# Designing a nanobody against a nuclear transport factor 2 family protein

A surface that mixes carboxylates with nonpolar side chains poses a chemical problem: burying the nonpolar groups is favorable, but an acid stripped of water needs new hydrogen-bond partners. Such a site occurs on our target, a nuclear transport factor 2 family protein from Sphingomonadaceae, whose sequence here may represent a single domain. All structures and outcomes below come from computational prediction, and no binding has been measured.

Target sequence: MDMDKDEVAALVREVRYLRDRQDILDCINNYGRGLDRLDADLIRDAFHPDATDNHGPFLGGVDAFVPFAIDCEAAFLNTHHGITSHNCEIKGDTAHAESYVFWFVQMPDGEKIGAGGGRYIDKLERREGKWKVSLRRLLMDWTFQVPEDKWLGDEWSGVKGERDKTDPSYLRPMTIPPA

Starting nanobody: QVQLVESGGGLVQAGDSLRLSCAASGRTLSLALMAWFRQAPGKEREFVAAIFLVTGNTYYADSVRGRFTISKDNAKNTVNLRMNSLKSEDTAIYYCAAVDVLRIGIITSEDGYDYWGQGTQVTVSS

Co-folded model of the target and the binder:
């Protein structure tokens, strides 16, 4: 199939748009992973240094937000921040995103799972080829708690994850760990 | 479900040291953050210090930074406030406060805490 120069330029533009969409989503997913593995560098890397985060009880810059986020998340025995439905509008080097987050937390009492649904409303900027959050607002939509069964703690004989960066997901290359 | 009891208040002279303790009882496993506030006569309750119970990270009001130290004793479910170089303006009722992990609000605002003790009087004379 022969493509003229205008068709190639249009294809390149489409590929760049799709790459930007994926890079923005990766940024937001990596933030969630940073919370879930208490990975301060991963949390920080999701934001431009001058970013502002409005996170319910928190309003401030990245340097104050990152230790605050770690302090809050470390109180749970485990957490999952699942980024799901993602809406994004890109204009040049700026983007507006809405990302749904379903979060589940293992309560420190060892008896309950807390859960909720929220949305990250993000302004992102591409600087030096990298998309990062420049402004974030969390909207909390609903929460609940339920009793946790004891199967994982009592019956599961396989490998369990680790709370922090000792988790096997950090292995490079990926290997089958010894027993 | 959580009860907080302060102790250690009293009358001291300017420049002295004093140690306050806050004992937590009840359903304390879900507590994330404990703090001290104080209220001088005719004034609003103000933030003094806070500690995150898991990480041990601490926060201080500017007026007490370098003079007061908040710490925790995990074995006894207690949080302590060591107050050095006391001044007459430190005279107040000191209150212990706490909040559950899912209820964390603004660290320096009394609205960020759900459980409160009855308070202990600290009086610093010249």
């Amino acid at each position: 199939m022969d493509m003229d120069k205008d068709e190639v330029a249009a294809l390149v533009r489409e590929v760049r748009y799709l790459r930007d969409r994926q890079d923005i989503l990766d940024c937001i997913n990596n933030y969630g992973r940073g919370l879930d593995r208490l990975d301060a560098d991963l949390i920080r890397d999701a934001f431009h240094p001058d970013a502002t985060d409005n996170h319910g009880p928190f309003l401030g810059g990245v340097d104050a937000f990152v230790p605050f986020a770690i302090d809050c998340e470390a109180a749970f025995l485990n957490t999952h921040h699942g980024i799901t439905s993602h809406n994004c509008e890109i204009k040049g080097d700026t983007a507006h995103a809405e990302s749904y987050v379903f979060w589940f937390v293992q309560m420190p009492d060892g008896e309950k799972i807390g859960a909720g649904g929220g949305r990250y409303i993000d302004k992102l900027e591409r600087r030096e080829g990298k998309w990062k959050v420049s402004l974030r607002r969390l909207l909390m939509d609903w929460t609940f708690q339920v009793p946790e069964d004891k199967w994982l703690g009592d019956e599961w004989s396989g490998v369990k994850g680790e709370r922090d960066k000792t988790d096997p997901s950090y292995l490079r290359p990926m290997t089958i760990p010894p027993a | 479900q959580v009860q907080l009891v302060e102790s250690g208040g009293g009358l001291v002279q300017a420049g002295d040291s004093l140690r306050l303790s806050c004992a937590a009882s009840g359903r304390t496993l879900s507590l994330a953050l404990m703090a001290w506030f104080r209220q001088a006569p005719g004034k609003e309750r103000e933030f003094v210090a806070a500690i995150f119970l898991v990480t041990g990270n601490t926060y201080y009001a500017d007026s007490v930074r370098g003079r007061f130290t908040i710490s925790k004793d995990n074995a006894k479910n207690t949080v302590n406030l060591r107050m050095n170089s006391l001044k007459s303006e430190d005279t107040a009722i000191y209150y212990c406060a706490a909040v559950d992990v899912l209820r964390i609000g603004i660290i320096t605002s009394e609205d960020g805490y759900d459980y409160w003790g009855q308070g202990t009087q600290v009086t610093v004379s010249s």

Residues are numbered sequentially along each chain, rather than by an antibody convention. Every edit is in the nanobody and is made on the template, the best design so far.

Initially, the nanobody's CDR2 loop faces a target helix bearing Asp71. CDR3 spans that helix and the neighboring loops and strands, while CDR1 meets the target loop containing Asp109.

## Trial 1: N57K/V101I/I104Q

In CDR2, Asn57 hydrogen-bonds to target Asp71. In CDR3, Val101 packs against target Ala75, Phe76, Met107 and Pro108, and Ile104 against Cys72.

The variant scores far below the template and yields no reliable model of the complex. Lysine complements an acid in charge, but may be too long to replace asparagine here. Either CDR3 edit could also be responsible.

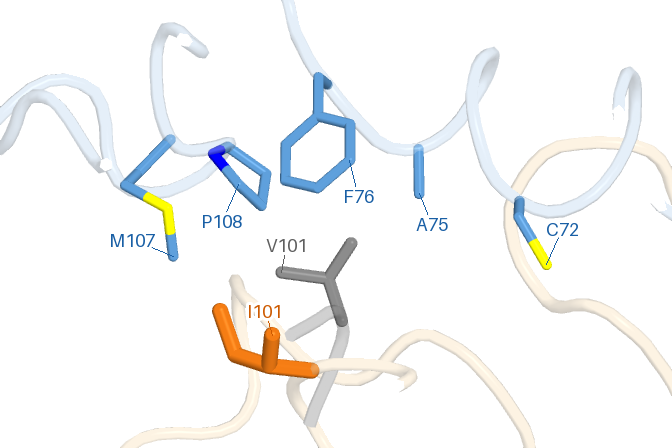
V101I is overlaid on the template's pose near target Ala75, Phe76 and Pro108, with the old side chain gray, the new one orange and target residues blue. Throughout, dashed lines are the polar contacts of just the one model drawn; the description keeps to bonds found in a majority of the models.

## Trial 2: A32I/N57R/I107V

CDR1 residue Ala32 only grazes target Ala75, Asn57 bonds to target Asp71, and CDR3 residue Ile107 rests on target Phe68.

Predicted binding is greatly reduced, and the nanobody cannot be placed with confidence. A long cation has again replaced Asn57, suggesting that charge cannot substitute for hydrogen-bond geometry, although the accompanying edits leave this uncertain.

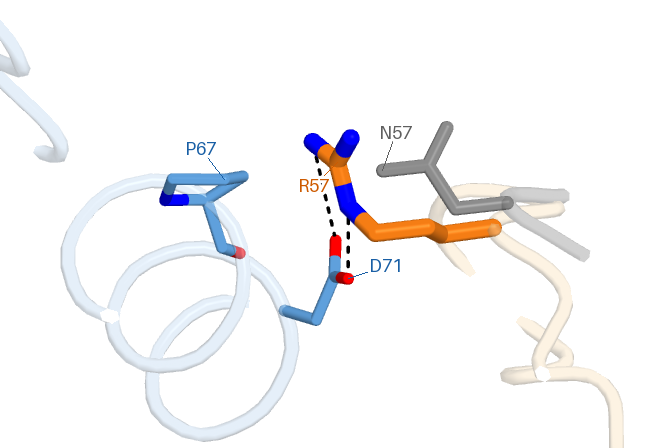
N57R is shown with target Pro67 and Asp71.

## Trial 3: S30N/L102F/G112S

Ser30 in CDR1 brushes target Pro108. In CDR3, Leu102 packs against target Phe76, Trp103, Met107 and Gln145, while Gly112 has no persistent contact.

The combination is computed to be favorable and becomes the template. Asn30 hydrogen-bonds to target Asp109, including its backbone. Phe102 retains contact with target Met107 and Gln145, and Ser112 stays off the interface. The amide's new bonds are a plausible source of the gain, but no edit is tested alone.

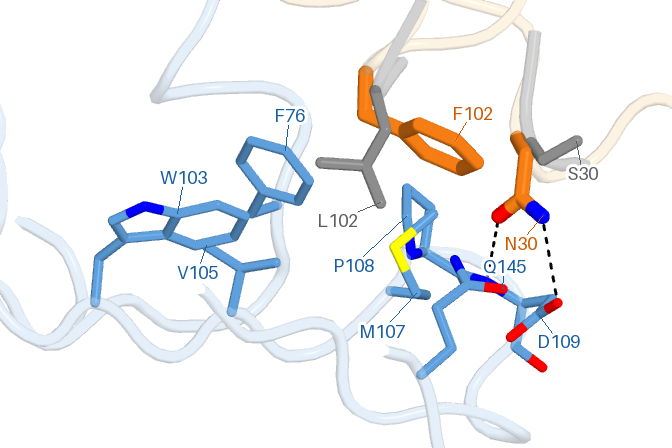
L102F and S30N are shown with target Met107, Asp109 and Gln145.

## Trial 4: L29M/Y59K/V101S

Leu29 in CDR1 lies against target Asp109, Tyr59 in CDR2 hydrogen-bonds to target Asp71, and Val101 contacts target Ala75, Phe76 and Pro108.

The result is a large predicted loss, with no dependable pose. Removing the tyrosine hydroxyl could weaken recognition of the acid, and serine may be too polar for the surroundings of Val101.

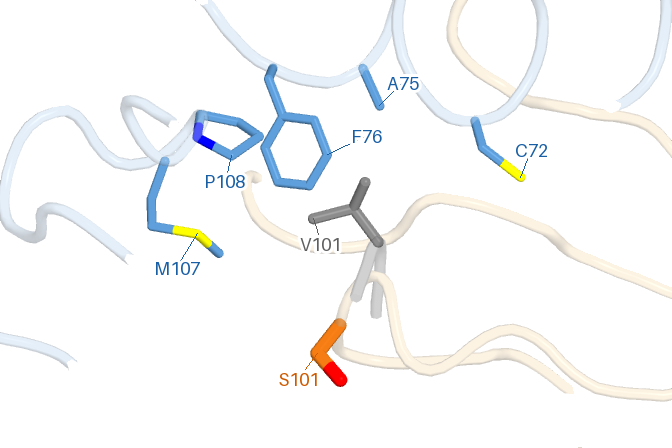
V101S is overlaid on the template's pose beside target Ala75, Phe76 and Pro108.

## Trial 5: V101P/F102L/D111G

Val101 sits against target Ala75, Phe76 and Pro108, and Phe102 against Met107 and Gln145. The nanobody's Asp111, also in CDR3, makes no lasting contact.

Predicted binding is essentially unchanged, so the template stays. Pro101 keeps valine's partners and adds target Met107, Leu102 contacts target Phe76, Trp103, Val105 and Met107, and Gly111 touches nothing steadily. Both interface positions apparently accept these nonpolar alternatives, although opposing effects could cancel.

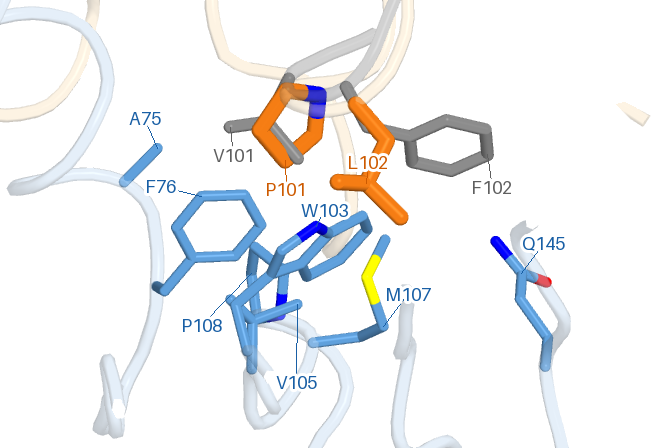
F102L and V101P are shown with target Phe76, Trp103, Met107 and Pro108.

## Trial 6: N30V/T55K/F102V

Asn30 hydrogen-bonds to target Asp109, and Thr55 in CDR2 to target Asp71. Phe102 packs against target Met107 and Gln145.

This design scores far below the template, and its placement is unresolved. Valine cannot reproduce an amide's hydrogen bonds or a phenyl ring's reach, and lysine is much longer than threonine. Any of these differences could matter.

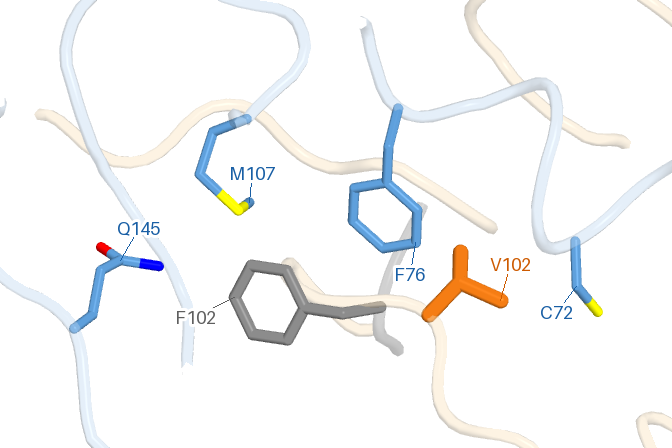
F102V is shown with target Phe76, Met107 and Gln145.

## Trial 7: L29S/N30S/D111K

Leu29 packs against target Asp109 and Asn30 hydrogen-bonds to it, whereas the nanobody's Asp111 has no steady partner.

Predicted binding is weaker. Ser29 still contacts target Asp109, but Ser30 merely grazes Pro108, and Lys111 finds no partner. The lost hydrogen bonds are the likeliest explanation, since serine may be too short to make them from position 30.

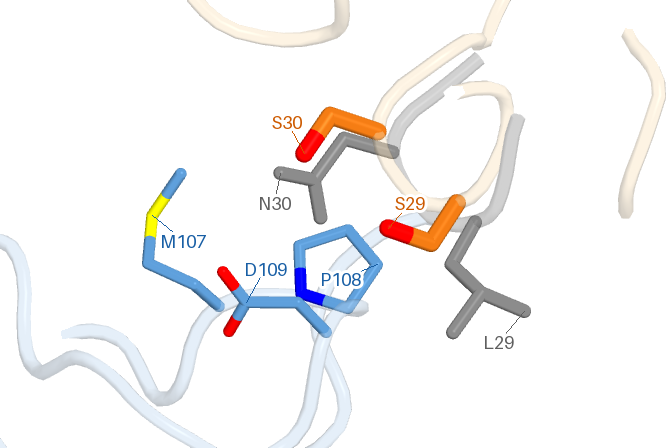
N30S and L29S are shown with target Pro108 and Asp109.

## Trial 8: N30H/V101T/I104V

Asn30 bonds to target Asp109, Val101 meets target Ala75, Phe76 and Pro108, and Ile104 covers target Cys72.

The edits are computed to be strongly unfavorable. His30 packs on target Met107 and still bonds to Asp109, but loses the backbone bond. Thr101 loses target Pro108, while Val104 touches target Phe68 as well as Cys72. The missing backbone bond and a hydroxyl in nonpolar surroundings may both be costly.

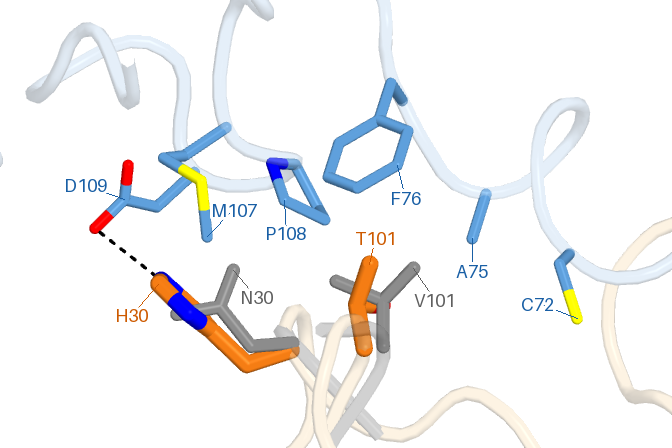
V101T and N30H are shown with target Ala75, Phe76, Pro108 and Asp109.

## Trial 9: F52R/T55H/V101L

In CDR2, Phe52 packs against target Asp71 and Thr55 hydrogen-bonds to it. Val101 lies on target Ala75, Phe76 and Pro108.

Predicted binding is much weaker, and no convincing pose emerges. Two edits reshape the surroundings of the acid together, and leucine may crowd position 101. Their effects cannot be separated here.

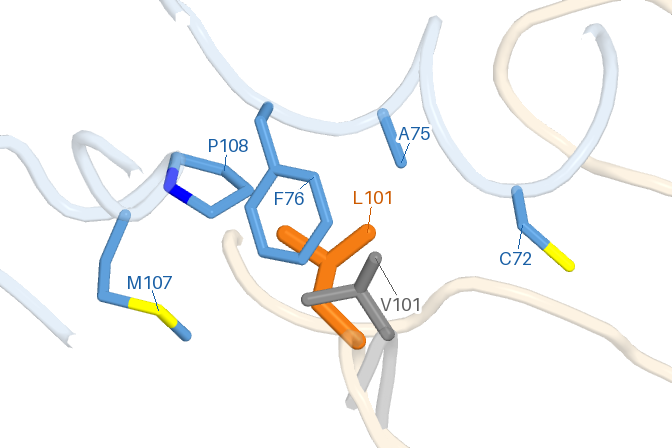
V101L is overlaid on the template's pose near target Ala75, Phe76 and Pro108.

## Trial 10: L29I/N57I/Y59W

Leu29 contacts target Asp109, while Asn57 and Tyr59 hydrogen-bond to target Asp71.

A large predicted loss follows, again without a trustworthy pose. Isoleucine's side chain cannot donate a hydrogen bond, and tryptophan holds its donor in a different place from tyrosine. The carboxylate may therefore be left poorly satisfied.

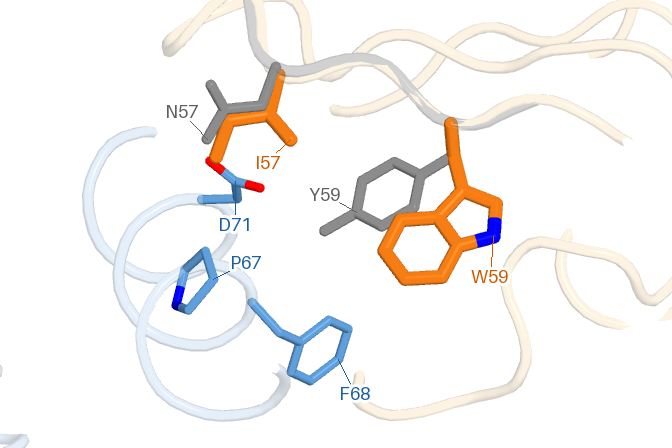
N57I and Y59W are overlaid on the template's pose beside target Pro67, Phe68 and Asp71.

## Trial 11: L29S

Leu29 presents a hydrocarbon side chain to target Asp109.

Predicted binding is improved, and this variant becomes the template. Ser29 keeps the same contact, so the contacts alone do not explain the gain. A small polar residue may be a better neighbor for the acid. The result also suggests that the loss in trial 7 came from N30S or D111K.

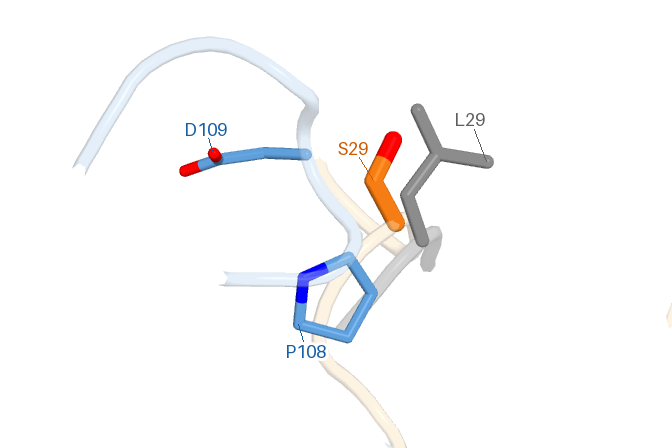
L29S is shown with target Pro108 and Asp109.

## Trial 12: R103S

The nanobody's Arg103 lies in CDR3 without steadily touching the target.

The variant scores about level with the template, which is retained. Ser103 likewise has no partner, and Asn30 loses a contact with target Met107. The arginine appears to contribute little.

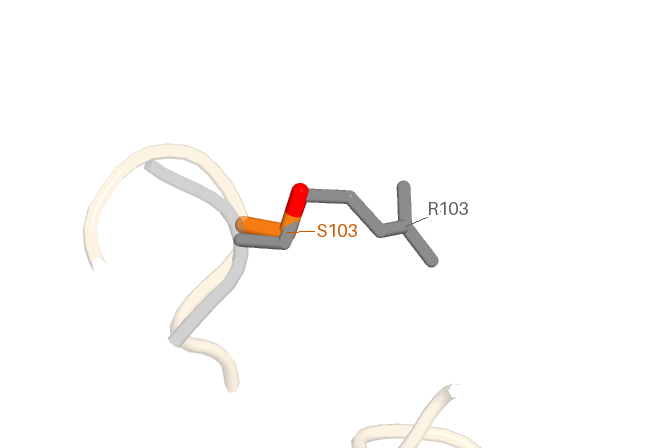
R103S is shown with no target residue close enough to be drawn.

## Trial 13: V101A/G105D/D111G

Val101 contacts target Ala75, Phe76 and Pro108. Further along CDR3, Gly105 skims target Pro57, and Asp111 has no regular contact.

The outcome is a predicted gain, and all three edits enter the template. Ala101 keeps target Phe76 and Pro108, but both it and the nanobody's Val54 lose Ala75. Asp105 only skims target Pro57, and Gly111 remains off the interface. These contacts do not account for the gain, though a smaller residue at 101 might let the loop settle better.

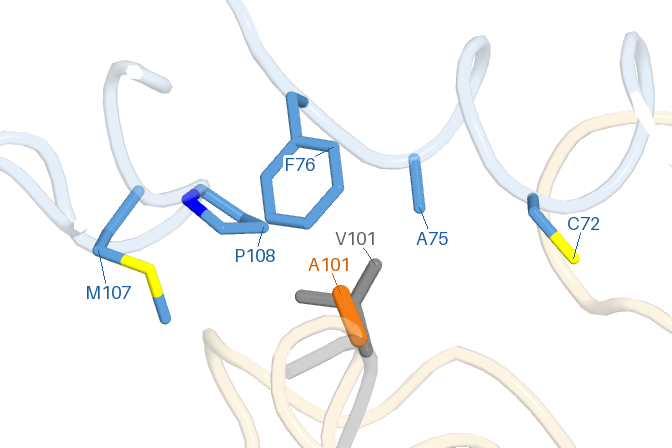
V101A is shown with target Ala75, Phe76 and Pro108.

## Trial 14: Y59I/F102V/D105W

Tyr59 bonds to target Asp71, and the nanobody's Asp105 lightly touches target Pro57. In this template, Phe102 reaches across target Trp103, Val105, Met107, Gly114, Thr143 and Gln145.

Predicted binding is sharply reduced. Ile59 has no steady contact, and Val102 reaches only target Phe76 and Met107. The nanobody's Phe52 loses target Phe68 and Cys72. Its Trp105 packs on target Gly56 and Pro57, and Val54 regains target Ala75, but these additions apparently cannot offset the lost hydrogen bond and strand packing.

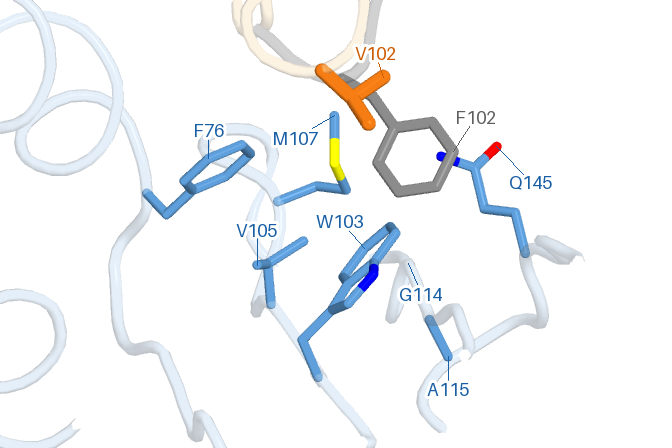
F102V is shown with target Phe76, Trp103, Val105 and Met107.

## Trial 15: V54Q

Val54 in CDR2 rests against Ala74 of the target helix.

The edit is computed to be about neutral and is not kept. Gln54 preserves the contact, suggesting that this position has room for a longer, polar side chain.

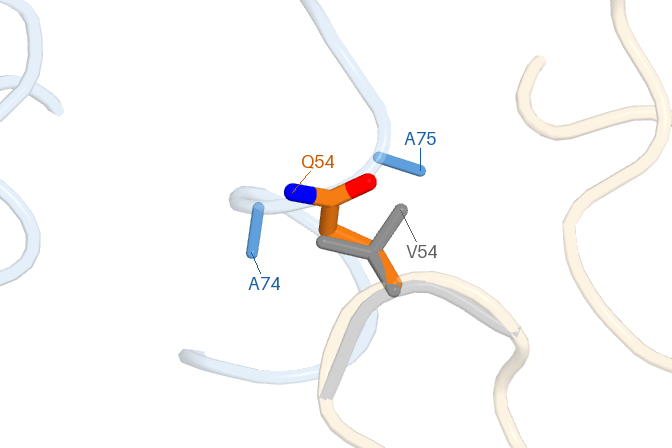
V54Q is shown with target Ala74 and Ala75.

## Trial 16: F102I/I104P/I106R

Phe102 packs broadly on the target's strands, Ile104 on target Cys72, and Ile106, also in CDR3, on target Pro57.

The design scores far below the template. The pose shifts: Ile102 only grazes target Phe76, and Arg106 has no stable partner, although Pro104 retains target Cys72. Lost nonpolar packing is a likely cause, and proline may also distort the loop.

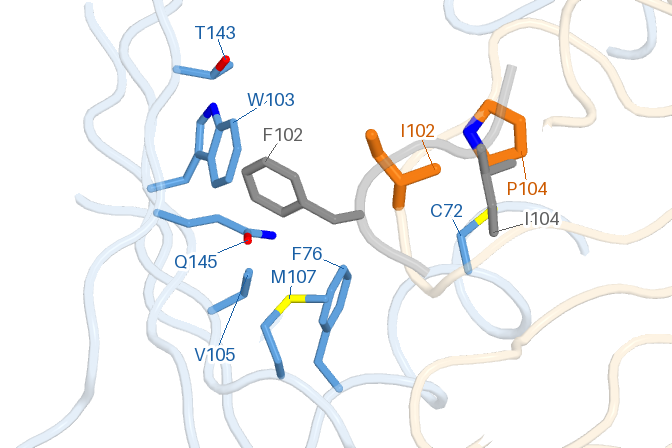
F102I and I104P are shown with target Cys72, Phe76, Trp103 and Met107.

## Trial 17: F52R

Phe52 lies against target Phe68, Asp71 and Cys72.

This single edit brings a large predicted loss and leaves no credible pose. Although arginine could pair with the acid, the ring's packing on the helix seems more valuable. F52R alone may thus have sufficed for the loss in trial 9.

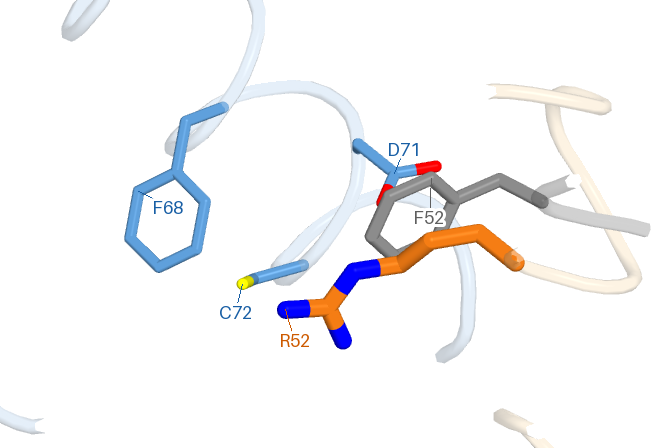
F52R is shown with target Phe68, Asp71 and Cys72.

## The final design and what the target wants

The best design is that of trial 13, carrying L29S/S30N/V101A/L102F/G105D/D111G/G112S. Its predicted binding is much stronger than that of the starting nanobody, and its interface is modeled with confidence, including a salt bridge from CDR1 residue Arg27 to target Glu111.

Final sequence: QVQLVESGGGLVQAGDSLRLSCAASGRTSNLALMAWFRQAPGKEREFVAAIFLVTGNTYYADSVRGRFTISKDNAKNTVNLRMNSLKSEDTAIYYCAAVDAFRIDIITSEGSYDYWGQGTQVTVSS

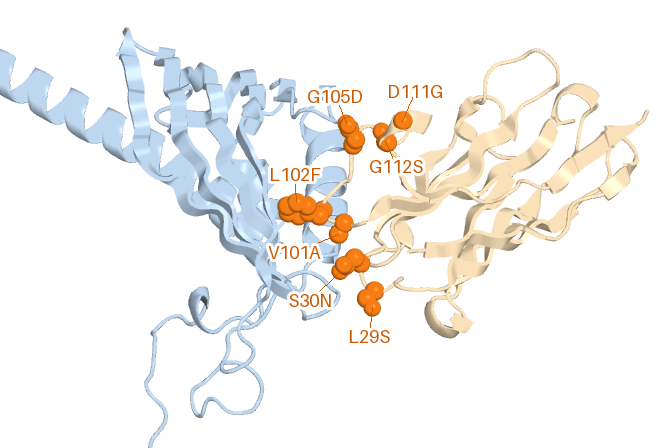
The final complex is shown with the target pale blue, the nanobody pale orange and the side chains that differ from the start as orange spheres.

The predictions favor neutral hydrogen-bond donors around the target's aspartates: Thr55, Asn57 and Tyr59 for Asp71, and Asn30, with the small Ser29 alongside, for Asp109. They also favor an aromatic ring at nanobody position 52 against the helix, a small nonpolar residue at 101, and phenylalanine or perhaps leucine at 102 to reach the strands. The nanobody's Ile104, Ile106 and Ile107 supply nonpolar contacts with target Cys72, Pro57 and Phe68, respectively, while its positions 54 and 103 appear more tolerant.

The predictions argue against placing lysine or arginine near target Asp71 simply to match its charge. They also disfavor removing the donors listed above, larger or polar residues at 101, and beta-branched residues at 102. Of these warnings, only that against Arg52 rests on an isolated edit; the others are inferred from combinations.